Interviewer: A tryptophan sits in a helical stretch of this site, close to a phenylalanine and several charged residues. The target is a CoA-binding domain-containing protein from the Terrabacteria group, and the binder is a nanobody, numbered sequentially.

Target: MMTSRHVSAELLHRLFRPRSIALVGATDNSRWSIFTFENLKTYGFSGPIYLVNPNRTIVHGEQAYKTLHALPEPVDLAFIMLPTKYVLSTIKEAAELGTTNFVVLTSGFSEVGERV

Starting binder: EVQLVESGGGLVQAGGSLRLSCAASGFTLEGNFNYWYRQAPGKEREWVAAITPSGNLYYADSVKGRFTISRDNSKNTVYLQMNSLKPEDTAVYYCNVVRSLGILSYREYWGQGTQVTVSS

Predicted starting complex, target first:
Amino acid sequence: MMTSRHVSAELLHRLFRPRSIALVGATDNSRWSIFTFENLKTYGFSGPIYLVNPNRTIVHGEQAYKTLHALPEPVDLAFIMLPTKYVLSTIKEAAELGTTNFVVLTSGFSEVGERV
Amino acid sequence: EVQLVESGGGLVQAGGSLRLSCAASGFTLEGNFNYWYRQAPGKEREWVAAITPSGNLYYADSVKGRFTISRDNSKNTVYLQMNSLKPEDTAVYYCNVVRSLGILSYREYWGQGTQVTVSS
């Protein structure tokens, strides 16, 4: 299924040039997490990418943080890869910490593994 | 036309091994994301293993240490070596290839699946 709309590198570039990014809900057990992390590393982003998962200390071979509050800085852009019911509360938490830009990745794919 | 064909499934006793293959035609697997999924009867499809364009490997906790994903670019084929098989591994196994078109943009392809049955 191909929708008429998707997020592109050009769209991210035009909206904001982030200095730092958080992947909230990052896990080795998620296709979205693997895909997004690899593509950010490969195709254009050179700043720090923070991986947030309350249940894992290592994600994608790098240190993960348990919470947004544990990050060494507030991030410019947060990718939210959580089940829909946690999205609004996560946006609110990040915004209170100073994050102003968000990308919400749908949880509609049938992915099975550890949850955030 | 892109085509993915899985093979190597079958009936095996618990503790045994199988090697699944996913052969691609119509494009090269190198540079793409390769996933294995499985689906047992009456259950949701679940992710099993991945190999990324850069060669990073990922495994579901339920198979870690027992299964190994690999890719042979000269044969345009991805493999899943399955060792120490358990009855819980019984499922149809699917090859999934994801081609990146941008940071969040992609096209994906699925194979038809190959049945793995592990008897106790």

Designer: Every structure and binding change here is computed, not observed. Each round's swaps are made in the binder and compared with the running best.

Interviewer: Take lysine in place of Ser105, in CDR3. Better, worse or a tie?

Designer: A predicted tie. Serine grazes target Phe35, while lysine reaches target Val116. The new contact brings no clear gain, so the starting design stays.

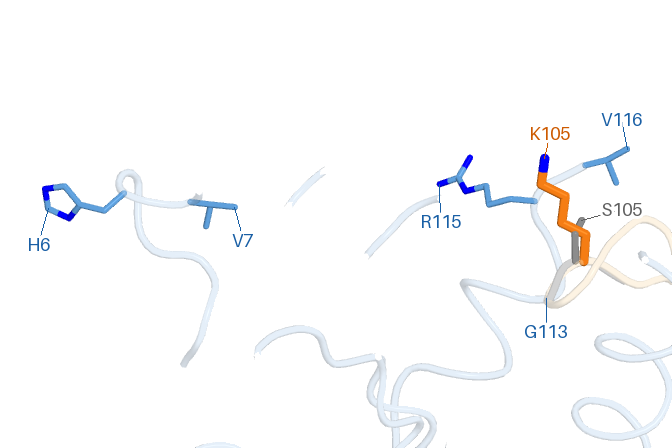
Lysine (orange) in place of Ser105 (gray), with target Arg115 and Val116 (blue). Here and below, any dashes link polar atoms that lie close in one sampled model; only those that persist from model to model count as bonds in the text.

Interviewer: Suppose we put tyrosine in place of Ser54, in CDR2, and aspartate in place of Leu104, in CDR3. What happens?

Designer: Predicted binding decreases. Position 54 loses its hydrogen bonds to target Glu38, aspartate abandons leucine's contacts with target Phe79 and Leu105, and the pose shifts. Either swap could be responsible.

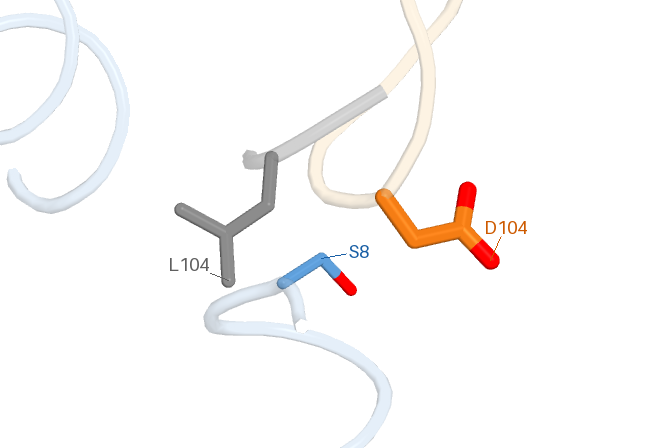
Aspartate in place of Leu104, with target Ser8 and the old binder overlaid on the new pose.

Interviewer: Does phenylalanine in place of Tyr35, in CDR1, leave affinity intact?

Designer: Predicted affinity actually increases, making this the running best. Both rings rest against target Arg31, so the contacts don't explain why removing the hydroxyl helps.

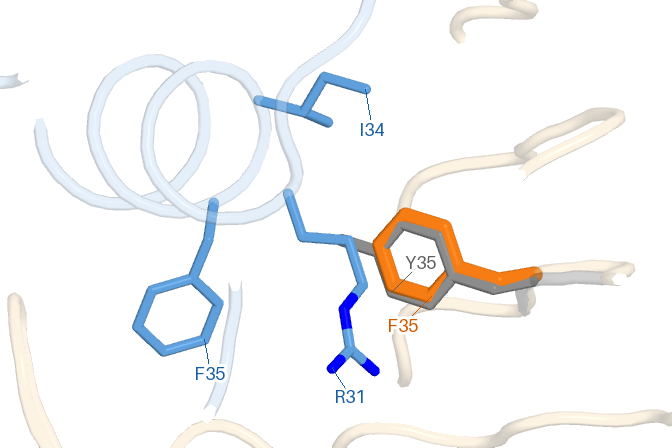
Phenylalanine in place of Tyr35, with target Arg31, Ile34 and Phe35.

Interviewer: Isoleucine in place of Leu104, with glutamate in place of Ser105: stronger or weaker?

Designer: Stronger in the model, and both carry forward. Isoleucine keeps target Phe79 and Leu105 and adds Trp32, while glutamate, like serine, only brushes target Phe35. The branched side chain may fit this hydrophobic patch better, but neither swap is isolated.

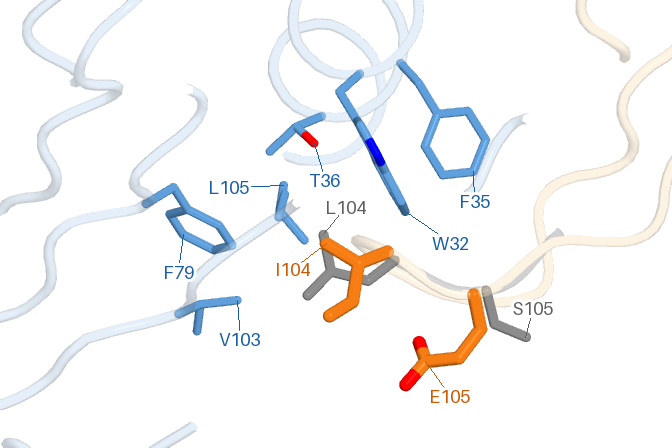
Isoleucine and glutamate in place of Leu104 and Ser105, with target Trp32, Phe35, Phe79 and Leu105.

Interviewer: How would you tag asparagine in place of Ile103, in CDR3?

Designer: Far worse, by prediction. Isoleucine lies against target Asn39, Leu40, Tyr43 and Phe79. Asparagine yields no reliable pose, perhaps because a polar amide suits that largely greasy surface poorly.

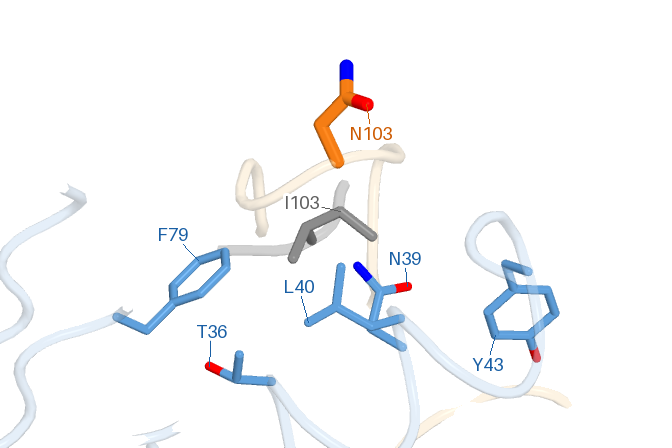
Asparagine in place of Ile103, with target Asn39, Leu40, Tyr43 and Phe79.

Interviewer: What happens with threonine in place of Ile103?

Designer: Predicted binding decreases. Threonine keeps the backbone hydrogen bond to target Asn39 and touches Leu40 and Phe79, but no longer packs against Asn39 or Tyr43. It seems to preserve the branching without enough hydrophobic bulk.

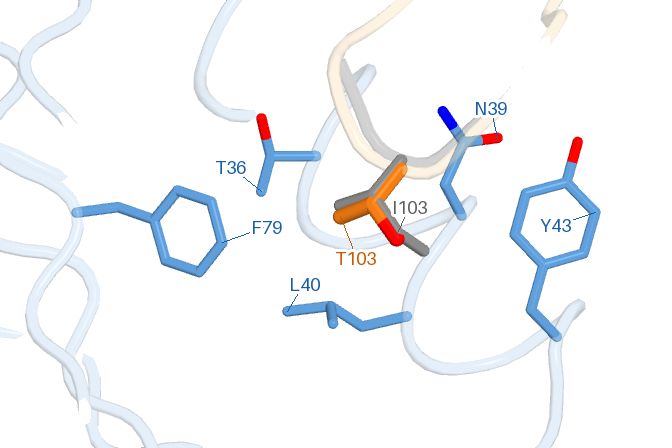
Threonine in place of Ile103, with target Asn39, Leu40, Tyr43 and Phe79.

Interviewer: Does affinity survive arginine in place of Ile104?

Designer: No, predicted affinity drops sharply. Arginine still meets target Trp32 and Leu105 but trades Phe79 for Val103, and binder Ile103 loses its backbone hydrogen bond. A charge is probably costly among these nonpolar residues.

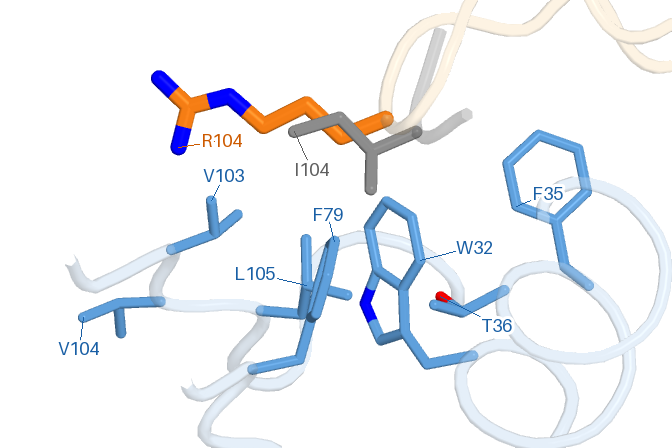
Arginine in place of Ile104, with target Trp32, Phe79, Val103 and Leu105.

Interviewer: Phenylalanine in place of Tyr58, in CDR2, plus lysine in place of Glu105: stronger or weaker?

Designer: Weaker, the model says. The ring still contacts target Asp28, Ile34 and His60 but loses its hydrogen bond to His60. Position 105 stays peripheral. The missing hydroxyl is a plausible cause, though the charge reversal could contribute.

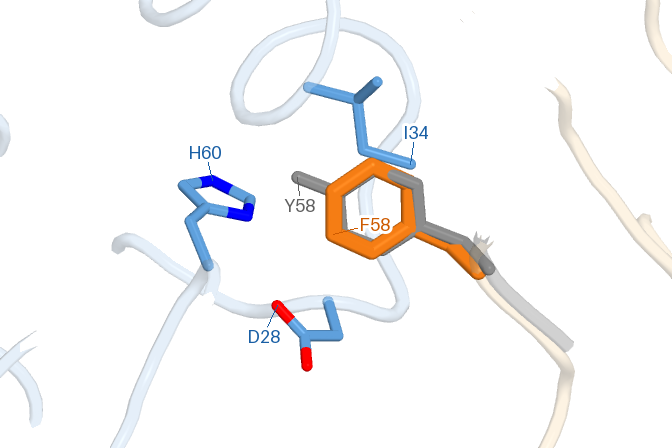
Phenylalanine in place of Tyr58, with target Asp28, Ile34 and His60.

Interviewer: Better, worse or a tie for tryptophan in place of Phe33, in CDR1?

Designer: Much worse, as computed. Phenylalanine touches target Ile34, Phe35, Glu38 and Asn39. Tryptophan loses Asn39, and binder Thr52 and Ser54 each lose a hydrogen bond to target Glu38. The larger ring may displace CDR2.

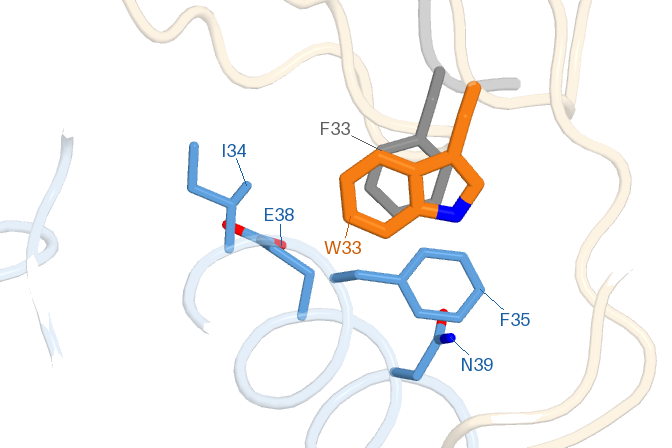
Tryptophan in place of Phe33, with target Ile34, Phe35, Glu38 and Asn39.

Interviewer: Suppose we put threonine in place of Tyr58?

Designer: Predicted binding decreases. Threonine only skims target Asp28 and Ile34 and misses His60. Its hydroxyl apparently can't substitute without the ring's reach.

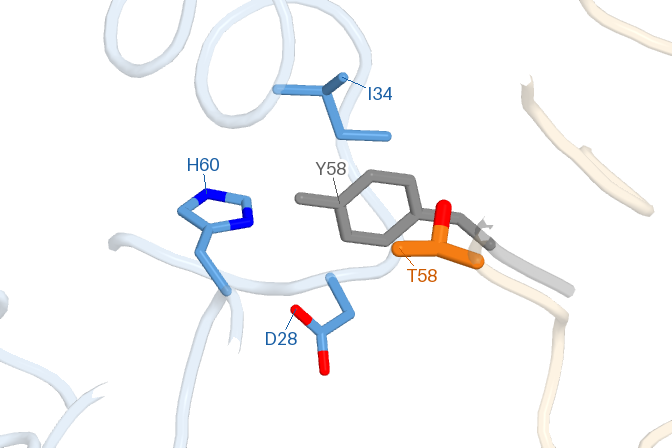
Threonine in place of Tyr58, with target Asp28, Ile34 and His60.

Interviewer: Is affinity intact with asparagine in place of Thr52, in CDR2, and isoleucine in place of Glu105?

Designer: No, predicted affinity falls steeply, and no dependable pose emerges. Threonine hydrogen-bonds to target Glu38 while glutamate makes little contact, so I suspect position 52, but this round can't separate them.

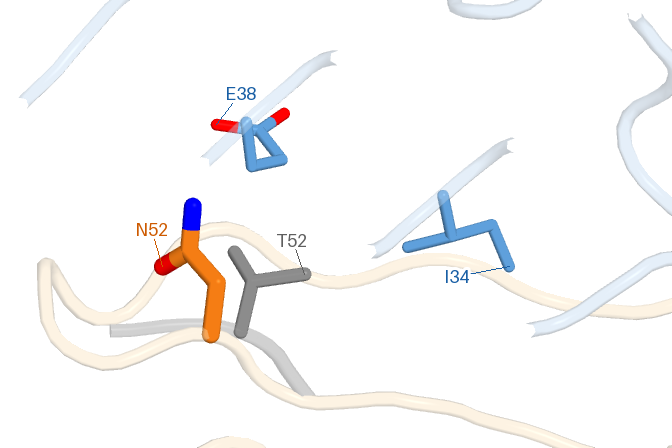
Asparagine in place of Thr52, with target Ile34 and Glu38.

Interviewer: Leucine in place of Phe33: stronger or weaker?

Designer: Weaker, by prediction. Leucine keeps target Ile34 and Phe35 but loses Glu38 and Asn39. Taken with tryptophan, that suggests a space sized for phenylalanine.

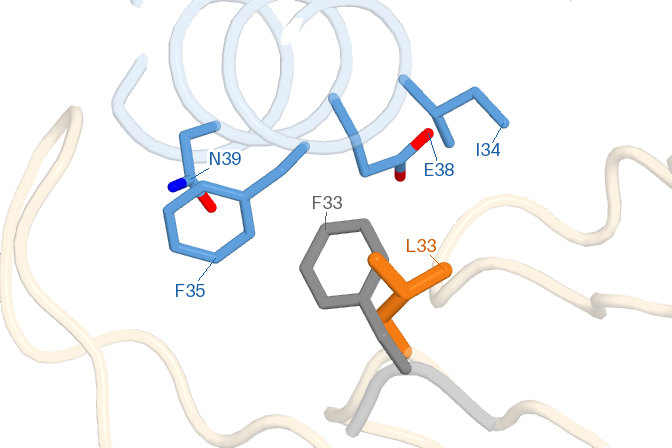
Leucine in place of Phe33, with target Ile34, Phe35, Glu38 and Asn39.

Interviewer: Your tag for asparagine in place of Ile104?

Designer: Far worse in the model. Contacts with target Trp32, Phe79 and Leu105 disappear, leaving a faint touch on Val103. Like aspartate and arginine, it appears too polar for this patch.

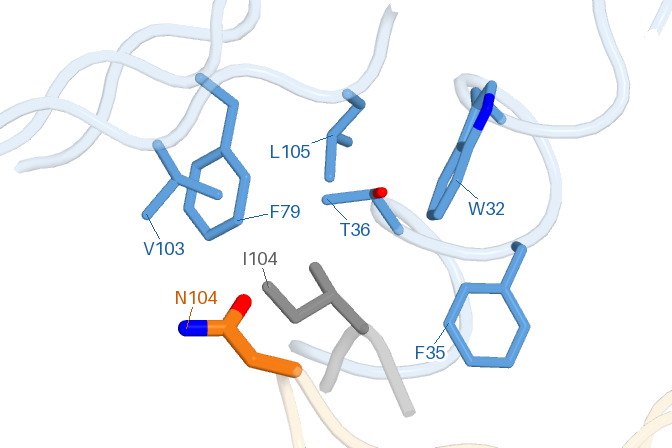
Asparagine in place of Ile104, with target Trp32, Phe79, Val103 and Leu105.

Interviewer: What happens with arginine in place of Tyr58 and isoleucine in place of Leu101, in CDR3?

Designer: Predicted binding decreases greatly. Arginine keeps only target Ile34, forming no salt bridge with Asp28. Position 101 goes from grazing target Tyr43 to grazing His6. Losing the tyrosine is the likelier cause, though both changed.

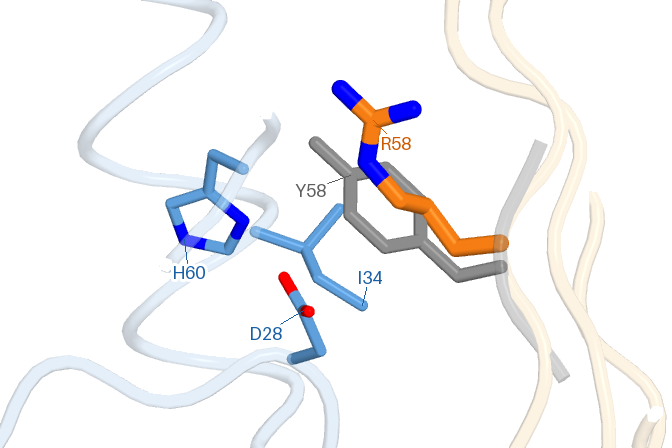
Arginine in place of Tyr58, with target Asp28, Ile34 and His60.

Interviewer: Does valine in place of Thr52 preserve affinity?

Designer: No, predicted affinity drops. Valine has threonine's shape and still touches target Glu38, but cannot hydrogen-bond to it. Binder Ser54 also loses its backbone bond there, so the hydroxyl probably helps seat the loop.

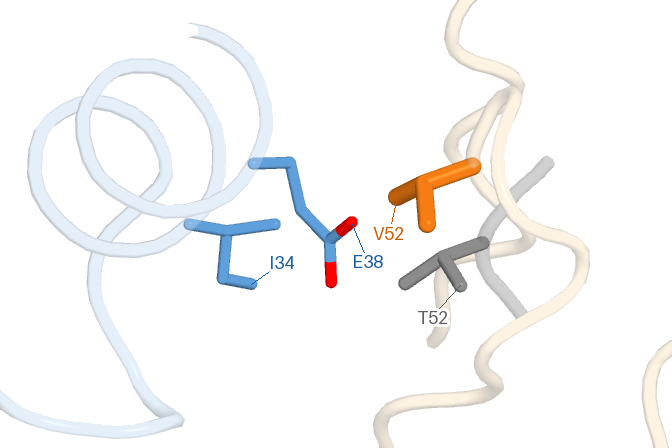
Valine in place of Thr52, with target Ile34 and Glu38.

Interviewer: Serine in place of Glu108, in CDR3: stronger or weaker?

Designer: Stronger, as modelled, and it becomes the running best. The salt bridge to target Arg31 goes and the pose shifts. Serine hydrogen-bonds to target Ser110 and pairs backbones with Glu114, while binder Phe35 gains target Phe109. A small residue may let that target loop settle closer, outweighing the lost charge pair.

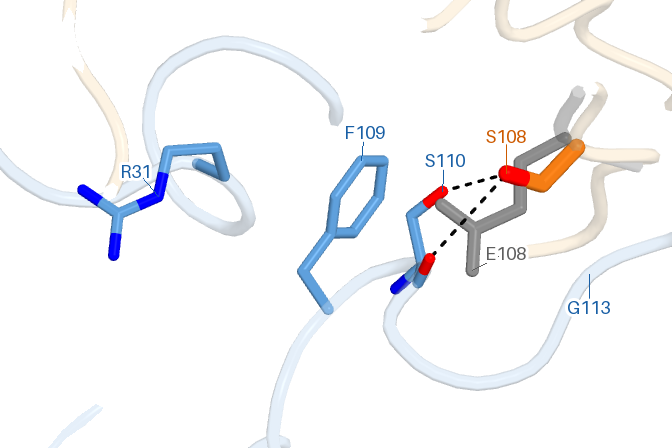
Serine in place of Glu108, with target Arg31, Phe109 and Ser110.

Interviewer: Better, worse or a tie for tryptophan in place of Tyr106, in CDR3?

Designer: Far worse, by prediction. Tyrosine contacts target Trp32, Phe35, Phe109 and Ser110, and hydrogen-bonds to Ser110's backbone. Tryptophan loses that bond and touches only target Phe35 and Leu105 in a shifted pose, suggesting it is too bulky.

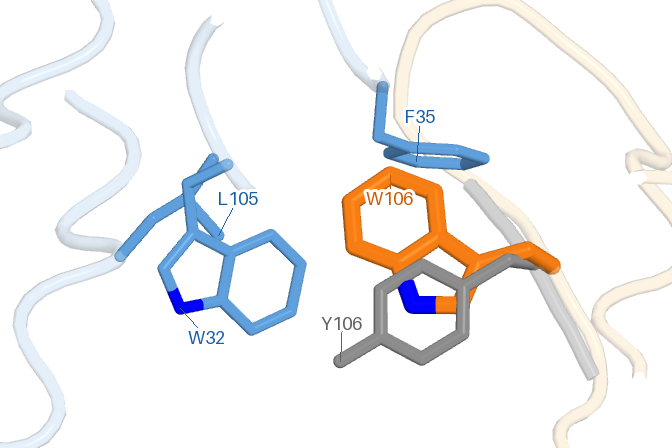
Tryptophan in place of Tyr106, with target Trp32, Phe35 and Leu105 and the old binder overlaid on the new pose.

Interviewer: Suppose we put leucine in place of Tyr58 and serine in place of Asn96, in CDR3?

Designer: Predicted binding decreases sharply, and the pose is uncertain. The original residues hydrogen-bond to target His60 and Ser110, respectively. Disturbing both may be too much, but I can't divide the blame.

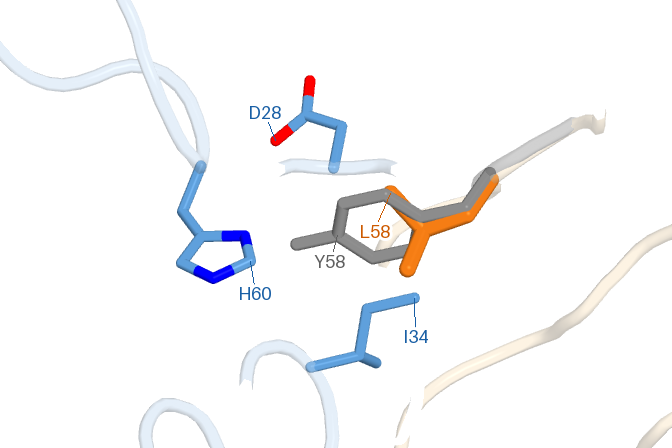
Leucine in place of Tyr58, overlaid on the earlier pose, with target Asp28, Ile34 and His60.

Interviewer: Does affinity hold with aspartate in place of the binder's Phe35 and isoleucine in place of Ser100, in CDR3?

Designer: No, predicted affinity plunges. Aspartate forms a salt bridge with target Arg31 but gives up the ring's packing on Arg31 and Phe109. Isoleucine touches target Asn39 and Tyr43, losing serine's hydrogen bond to Asn39 and its contact with target Phe35. Either loss could outweigh the new charge pair.

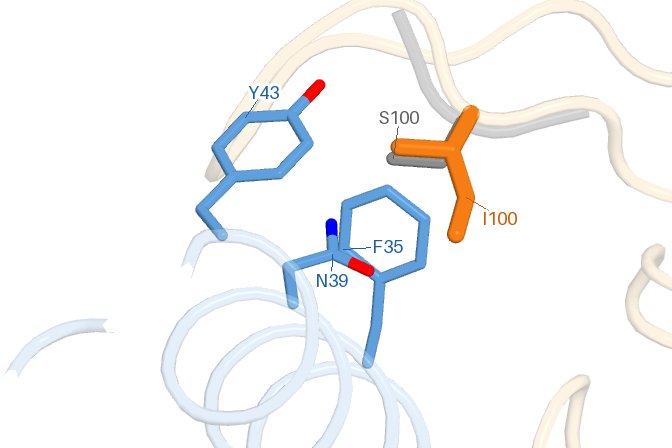
Isoleucine in place of Ser100, with target Phe35, Asn39 and Tyr43.

Interviewer: Which design is best overall?

Designer: The one carrying Phe35, Ile104, Glu105 and Ser108. It is predicted to bind far better than the start, with a confidently modelled interface.

Final binder: EVQLVESGGGLVQAGGSLRLSCAASGFTLEGNFNFWYRQAPGKEREWVAAITPSGNLYYADSVKGRFTISRDNSKNTVYLQMNSLKPEDTAVYYCNVVRSLGIIEYRSYWGQGTQVTVSS

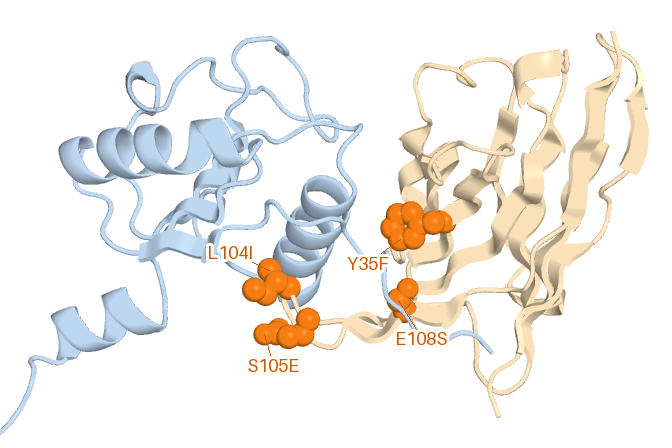
The final complex, target pale blue and binder pale orange, with changed side chains as orange spheres.

Interviewer: So what does this target want from a binder?

Designer: The predictions favor hydrophobic side chains at binder positions 103 and 104, with isoleucines covering target Leu40, Phe79, Trp32 and Leu105. They favor phenylalanine at 33 against the target helix and at 35 against target Arg31, and tyrosine at 58 and 106, offering both packing and hydrogen bonds. Small hydroxyl-bearing residues suit 52, facing target Glu38, and 108, facing target Ser110. The same may hold at 54 and 100, though neither changes alone.

They disfavor polar residues at 103 or 104, tryptophan at 33 or 106, and trading a well-fitted ring for a charge.